Designing a minibinder against a gamma-glutamylcyclotransferase family protein

The target is a gamma-glutamylcyclotransferase family protein from Synechococcales, a group of cyanobacteria, and the sequence used may be one domain of it. Enzymes of this family are best known for cutting gamma-glutamyl compounds. Every structure and every outcome described here was computed, not measured in a laboratory.

Target sequence: MAGFNSSGDSDPQLVFVYGTLKRGMANHAQLAGTPCLGTAQLQGFSLYDLGPFPMAIATGDPQHRLEGELYAVSPQLLEQLDRFEGAPRLYQRQRQRLGDGRPVWLYVGQPRQVRHVQRIDSGRWLKPPPTSAPPGPGPSPGPKR

The site is mixed in character. The target offers greasy and aromatic surface at F53, L90 and Y91, and a stretch rich in proline and glycine from P135 to G138. Around these lie positive charges at R83, R89, R112 and R115, with E85 as a negative exception.

The binder is a minibinder of 76 residues, built largely from strands.

Starting design: EEEEVIFEYEDEDGRIKARIYKKGNYVYIIYKFKGSTWYYRVKEEDLGIDKDDDIMIVYTYDIDIQIPFSASSLQQ

Predicted starting complex, target first:
Amino acid sequence: MAGFNSSGDSDPQLVFVYGTLKRGMANHAQLAGTPCLGTAQLQGFSLYDLGPFPMAIATGDPQHRLEGELYAVSPQLLEQLDRFEGAPRLYQRQRQRLGDGRPVWLYVGQPRQVRHVQRIDSGRWLKPPPTSAPPGPGPSPGPKR
Amino acid sequence: EEEEVIFEYEDEDGRIKARIYKKGNYVYIIYKFKGSTWYYRVKEEDLGIDKDDDIMIVYTYDIDIQIPFSASSLQQ
């Protein structure tokens, strides 16, 4: 392979996305047109439904499977994704390995954040984005979207 | 009616924002995260707040709102 090496911080890194960043989901545009490299599965994570977006929690249990998509992102885009995810306090970027050994990043939360939240047993986030400003519970301020 | 701001947070880029204020017998919440903005009006008696060193969770009827903070910023 000409032109690429495995050396470094300046090279694209793989990110595993499992929620609203996926193709067809509400925040896919945050990937700035980066092409999807395919689907993948990680073990050891449970998925939870926070409503408009999900949160994965590391469990270490190989029966807990998480479905997602892979993207090769620049260091600059990775920094932007950290801000988008509210890292490190809301989500933490964690390193894992795919079944083929390639290292990937993913954004995870902590158990306390999902104490009262419904688990998504399939490990697969499927909610499509709304076509306008998302409806909230309680009063919305009219048609200001 | 007068607004009494209970809590405000905005990150450097304005990507994550929360404003919680009381007006009359209601608490109003404006919450922006992950490209969406939510608006809530909750009776004060129905609002729940749980917090630790890094995060505040605000319980509403429908979703849990999760806001970053540090314990040293808990003045209001």

In the starting model, the binder's F33 sits against the target's F53, E85, L90 and Y91, while K34 pairs with E85. The binder's D50 and D52 form salt bridges with R115 and R112, and W38 rests on P52 and F53. Each round below changes the best design so far, called the incumbent.

1. The first change is I67→L, on a strand of the binder. The variant is predicted to bind better and becomes the incumbent. Residue 67 only grazes the target's L90, before and after. Leucine and isoleucine are equally greasy and differ only in shape, so the contacts leave the gain largely unexplained.

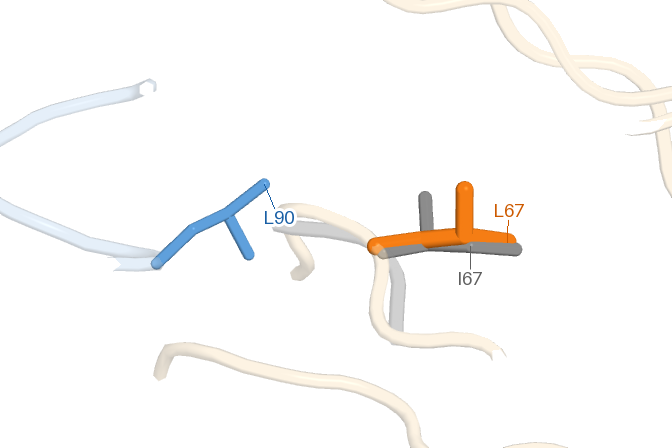
I67→L beside the target's L90, with the old side chain in gray, the new one in orange and the target in blue. Throughout, dashed lines are the polar contacts of just the one model drawn; the description keeps to bonds found in a majority of the models.

2. Next comes D64→T, on the same strand. Predicted binding is improved, and threonine is carried forward. The aspartate lay against the target's V117. Threonine keeps that contact and adds L50, where the two backbones now also hydrogen-bond. A likely reason is that an uncharged side chain suits these greasy neighbors better than a charged one.

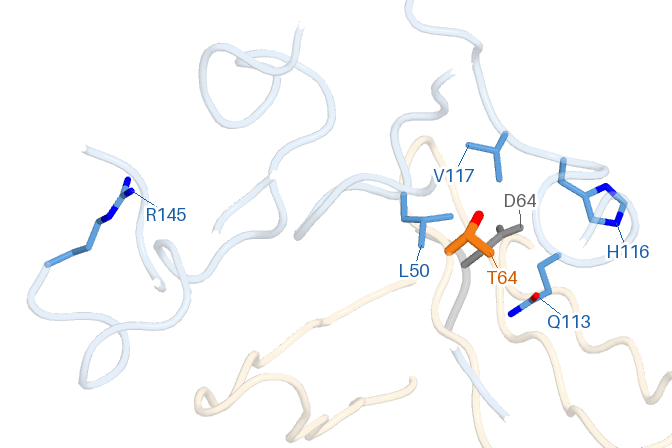
D64→T, shown with the target's L50 and V117.

3. This round tries I63→N, one position before the new threonine. Predicted affinity is far lower, and the incumbent stays. Isoleucine had light contact with the target's L50, G51 and P134. The variant's complex is not modelled with any certainty, so its own contacts cannot be read. Swapping a greasy side chain for a polar one probably costs more here than those light touches suggest.

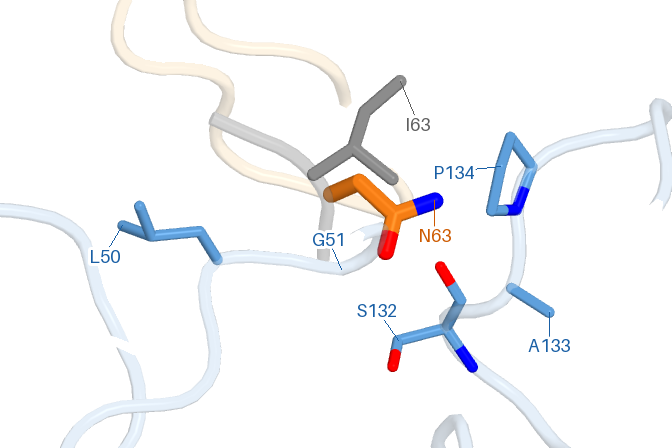
I63→N laid onto the earlier design's pose, near the target's L50, G51 and P134.

4. Q66→N shortens a side chain on the same strand but keeps its amide. The variant is predicted to bind better and replaces the incumbent. Glutamine had hydrogen-bonded to the target's Q113, both to its side chain and to its backbone. Asparagine only rests against Q113. Losing hydrogen bonds does not explain a gain, so the cause stays open.

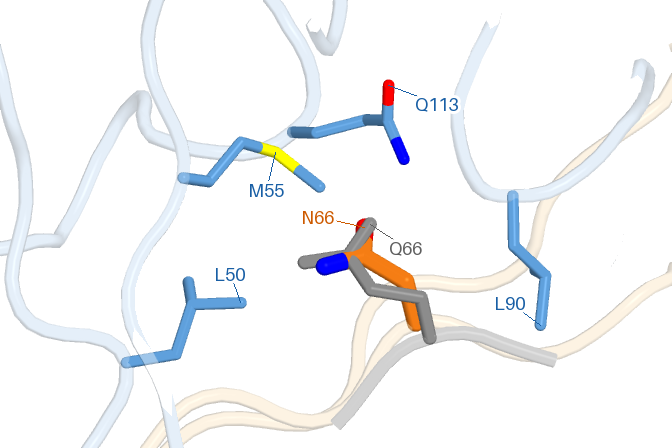
Q66→N, facing the target's Q113.

5. Y59→R puts a positive charge on a neighboring strand. Predicted binding is essentially unchanged, so the incumbent stays. Tyrosine packed on the target's H116 and hydrogen-bonded to it; arginine keeps only the packing. Elsewhere, the binder's D50 loses its links to R115 and H116, while the backbone of D52 gains a hydrogen bond to R112. These shifts may roughly cancel.

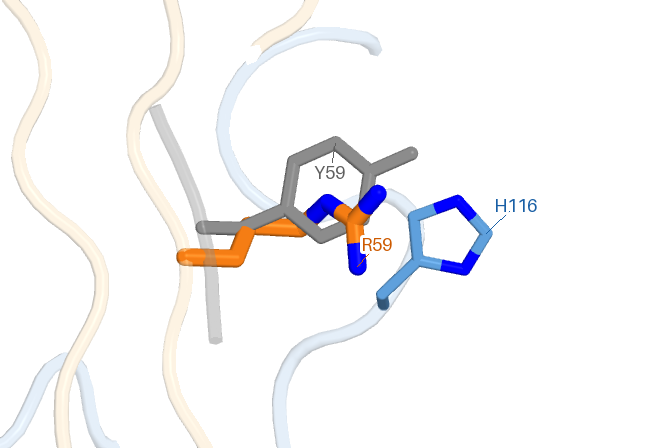
Y59→R, next to the target's H116.

6. Four changes arrive together: F33→H, Y39→R, K43→P and I55→L. The combination is predicted to bind worse and is dropped. F33 had covered the target's F53, E85, G86, L90 and Y91, whereas histidine keeps only F53. R39 grazes the proline-rich stretch much as tyrosine did, residue 43 touches nothing steadily, and L55 trades L90 for Q113 while staying on R112. The smaller, more polar ring at 33 is a plausible culprit, but the round cannot isolate it.

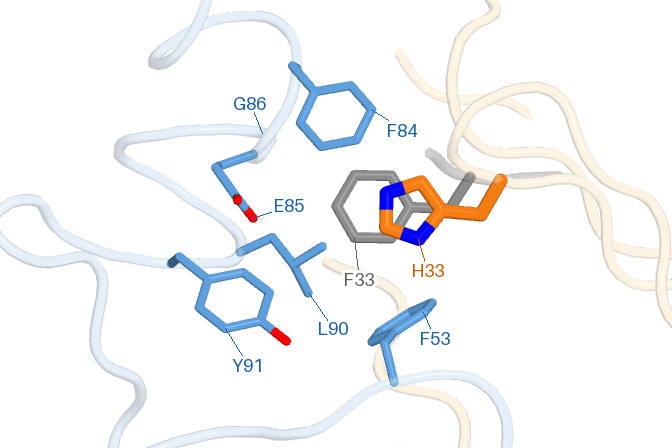
F33→H, among the target's F53, E85, L90 and Y91.

7. F33→W, I63→R and P68→H are tried as a set. Predicted binding is greatly reduced, and the incumbent stays. The phenylalanine held its broad greasy patch, I63 brushed L50 and G51, and P68 leaned on L90. None of the replacements has a contact that can be trusted. A charged arginine probably fits poorly where isoleucine was, though any of the three could be to blame.

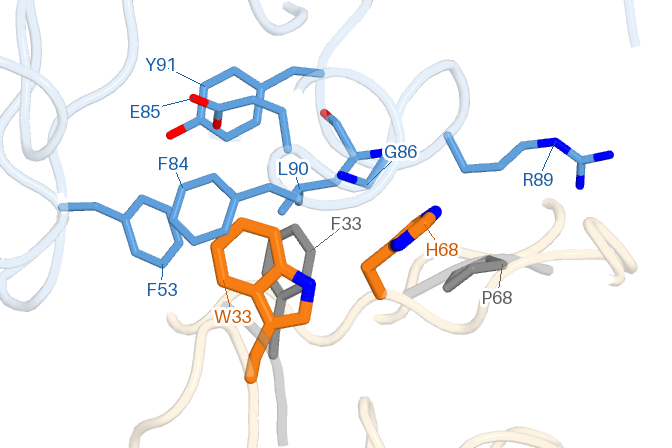
F33→W and P68→H, near the target's F53, L90 and Y91.

8. Now D50→E, I63→V and S70→D are made at once. Together they are predicted to bind better, and all three are carried forward. E50 keeps the salt bridge to the target's R115 and the hydrogen bond to H116, and also packs on H116, perhaps because glutamate is longer. V63 stays greasy and still makes light contact, now with L50 and P52. D70 lies near R89 without a firm contact. The share of each change is unknown.

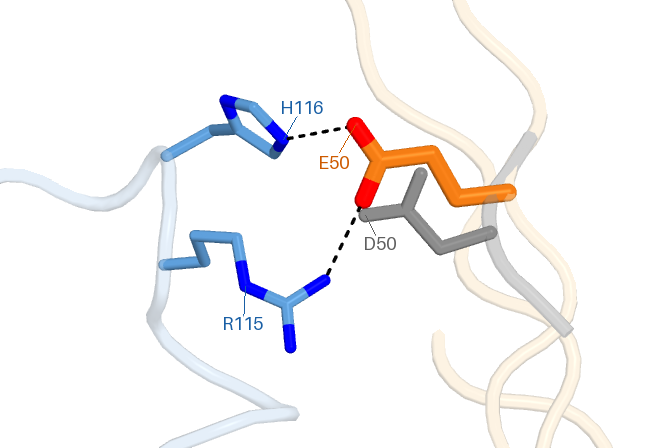
D50→E, facing the target's R115 and H116.

9. Y31→H, F33→T, Y59→F and F69→L form the next set. Predicted affinity is far lower, and the incumbent remains. Before the changes, Y31 packed on the target's F53, F33 covered its usual patch, Y59 lay on H116, and the backbone of F69 hydrogen-bonded to R89. No reliable contacts can be read for the variant. Threonine at 33 is too small and polar to replace a phenyl ring, which may account for part of the fall.

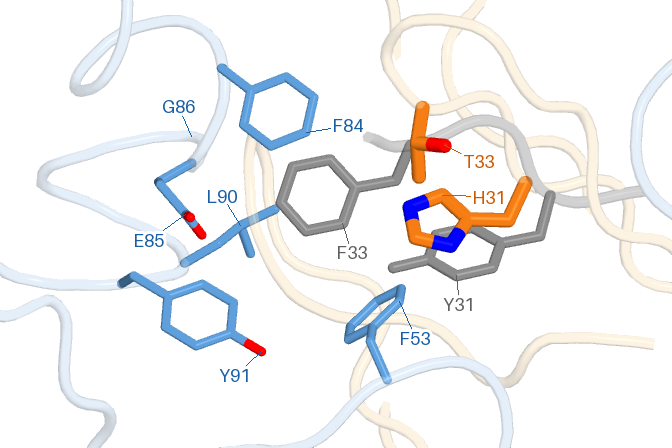
Y31→H and F33→T laid onto the earlier pose, around the target's F53, L90 and Y91.

10. Another set combines F33→I, K34→F, D54→Q and L67→W. The variant is predicted to bind far worse, so nothing is kept. K34 had paired with the target's E85, and D54 with R112; phenylalanine and glutamine carry no charge to do the same. That loss is a reasonable suspect. Still, the ring at 33 and the leucine at 67 went too, and the new complex is not modelled clearly enough to separate them.

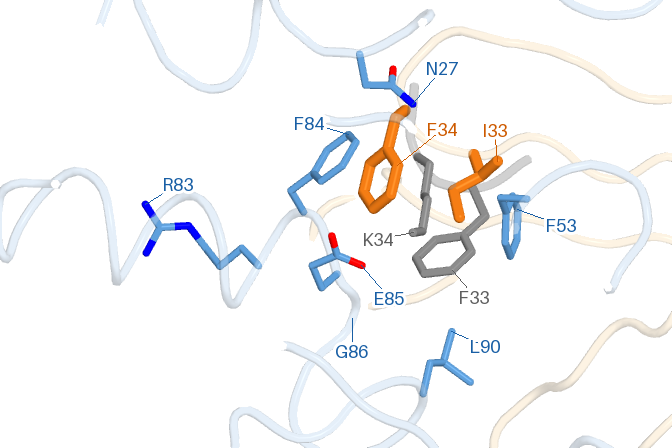
F33→I and K34→F laid onto the earlier pose, near the target's F53, E85 and L90.

11. Y31→H, I55→L, D62→Y and F69→Y come in together. Predicted binding is improved, and the whole set joins the incumbent. The most visible difference is at loop residue 62: aspartate brushed the target's L50 and G51, while tyrosine packs on P137. An aromatic ring on a proline is a favorable pairing and may help. L55 adds Q113 to its contact with R112. Against that, H31 touches F53 only lightly, and the backbone hydrogen bonds from 54 and 69 to R89 disappear. The binder also shifts on the target, so no single change earns the credit.

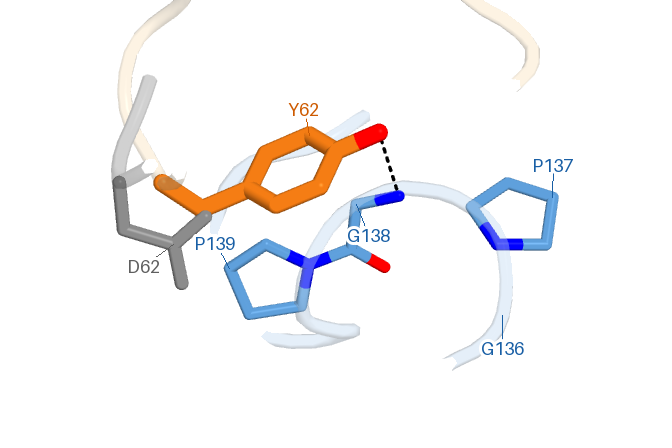
D62→Y, by the target's P137 and its neighbors G136 and G138.

12. D70→N removes a negative charge from a loop near the binder's end. Predicted affinity is about the same, and the incumbent keeps its aspartate. In the current model D70 forms a salt bridge with the target's R89, while asparagine merely grazes it. This charge pair seems to add little, perhaps because it sits in a loop near the chain's end.

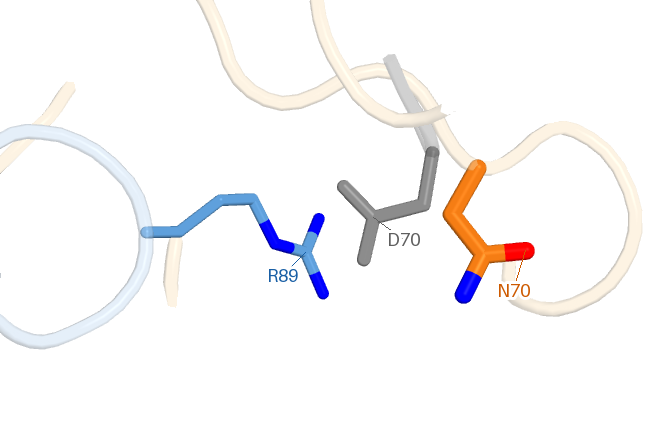
D70→N, opposite the target's R89.

13. L67→A trims the leucine brought in by the first round. The variant is predicted to bind far worse and is rejected. Leucine only skims the target's L90, so lost contact alone hardly explains so large a drop. The greasy bulk may matter to the binder's own packing, but that is a guess.

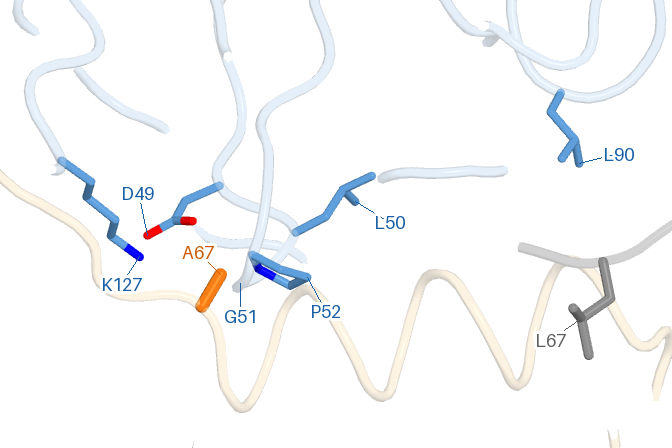
L67→A laid onto the earlier pose, near the target's L90.

14. N25→D adds a negative charge in a loop. Predicted binding holds level, and the incumbent stays. Neither side chain has a steady contact with the target, which fits the flat result.

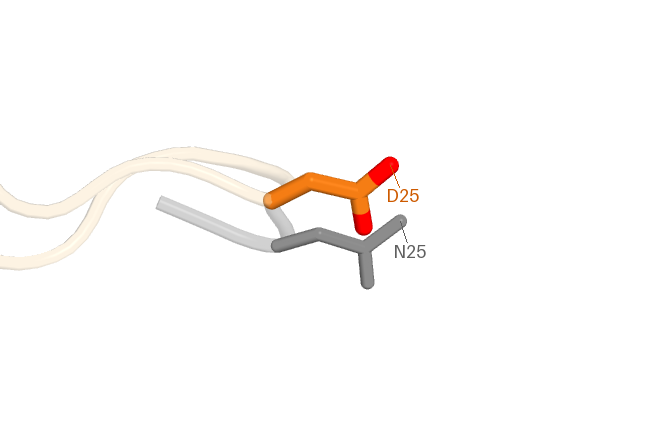
N25→D, with no target residue close enough to be drawn.

15. D53→G strips the side chain from a loop residue set between two acidic neighbors. Predicted binding is reduced, and the aspartate stays. Residue 53 barely meets the target's R112 in either version, but the binder shifts and I16 loses its packing on L90. Removing a negative charge close to an arginine may contribute.

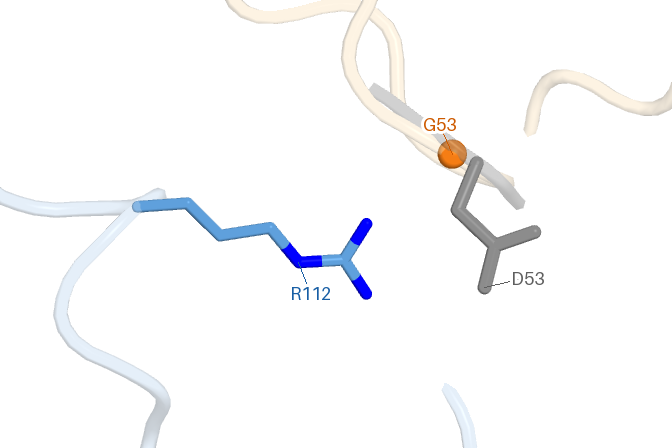
D53→G, near the target's R112.

16. S36→M, W38→M and L74→T are changed in one step. The result is predicted to bind worse, and the incumbent stands. M36 gains packing on the target's F53. M38 keeps P52 but swaps P135 for F53, and residue 74 has no steady contact either way. Elsewhere, I16 comes off L90 and K34 off Y91. Losing the broad aromatic ring at 38, which suits prolines, is a possible reason, though not an isolated one.

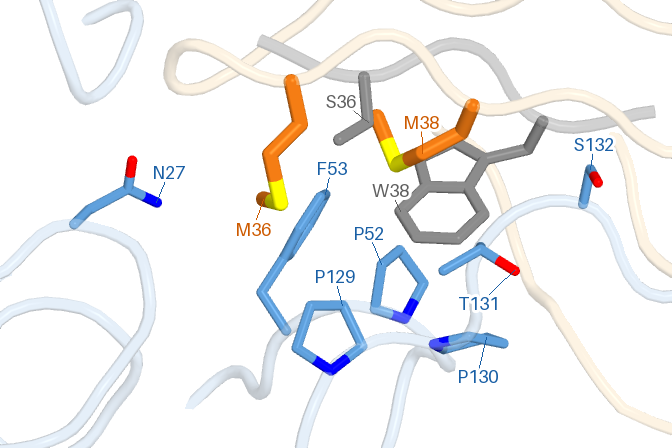
S36→M and W38→M, near the target's P52 and F53.

17. K43→P appears again, this time alone. Predicted affinity is unchanged, and lysine stays. Neither residue makes a steady contact with the target. This suggests that proline at 43 was not what hurt the earlier set containing F33→H.

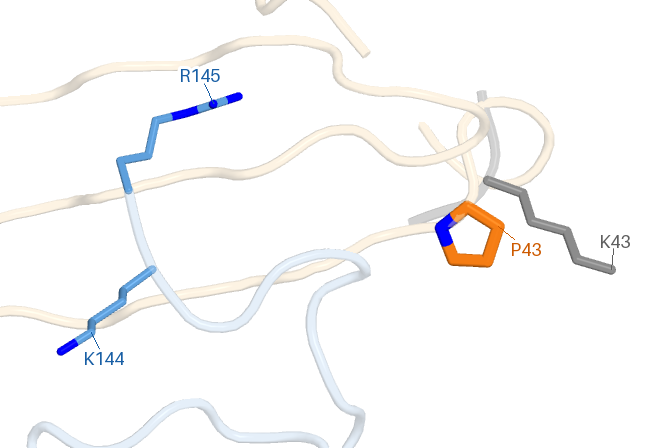
K43→P, with the target's K144 and R145 nearby.

The overall best is the design that emerged from round 11, predicted to bind far better than the starting one. It carries Y31→H, D50→E, I55→L, D62→Y, I63→V, D64→T, Q66→N, I67→L, F69→Y and S70→D.

Final design: EEEEVIFEYEDEDGRIKARIYKKGNYVYIIHKFKGSTWYYRVKEEDLGIEKDDDLMIVYTYYVTINLPYDASSLQQ

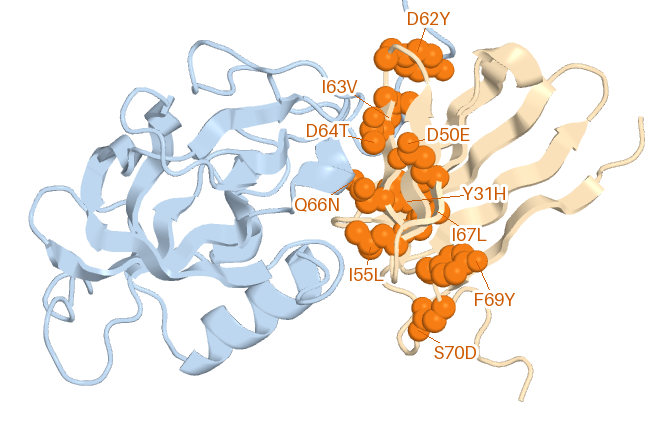
The whole final complex, with the target in pale blue, the binder in pale orange and the changed side chains as orange spheres.

What does this target want from a binder? The predictions favor a large greasy ring at 33, over the target's F53, L90 and Y91. Histidine, tryptophan, threonine and isoleucine all appeared there in sets that fared worse, though never alone. Beside it, a lysine at 34 can pair with E85, and a tryptophan at 38 can lie on the prolines; both were lost only in mixed sets that did worse.

Facing the target's arginines, the predictions favor acidic side chains at 50, 52 and 54, with glutamate at 50 part of a successful set. Charge is no guarantee, however: the salt bridge from 70 to R89 proved dispensable.

Along the strand from 63 to 67, the advice is more specific. Keep 63 greasy, since asparagine alone was very costly. Prefer threonine to aspartate at 64, asparagine to glutamine at 66, and leucine at 67, where both isoleucine and alanine did less well. A tyrosine at 62, near P137, is promising but untested by itself.

Positions 25 and 43 tolerated their single changes, as did 59 when given arginine. What the predictions advise against is placing polar or charged groups at 63, trimming 67, or giving up the aspartate at 53, even where the visible contacts look slight.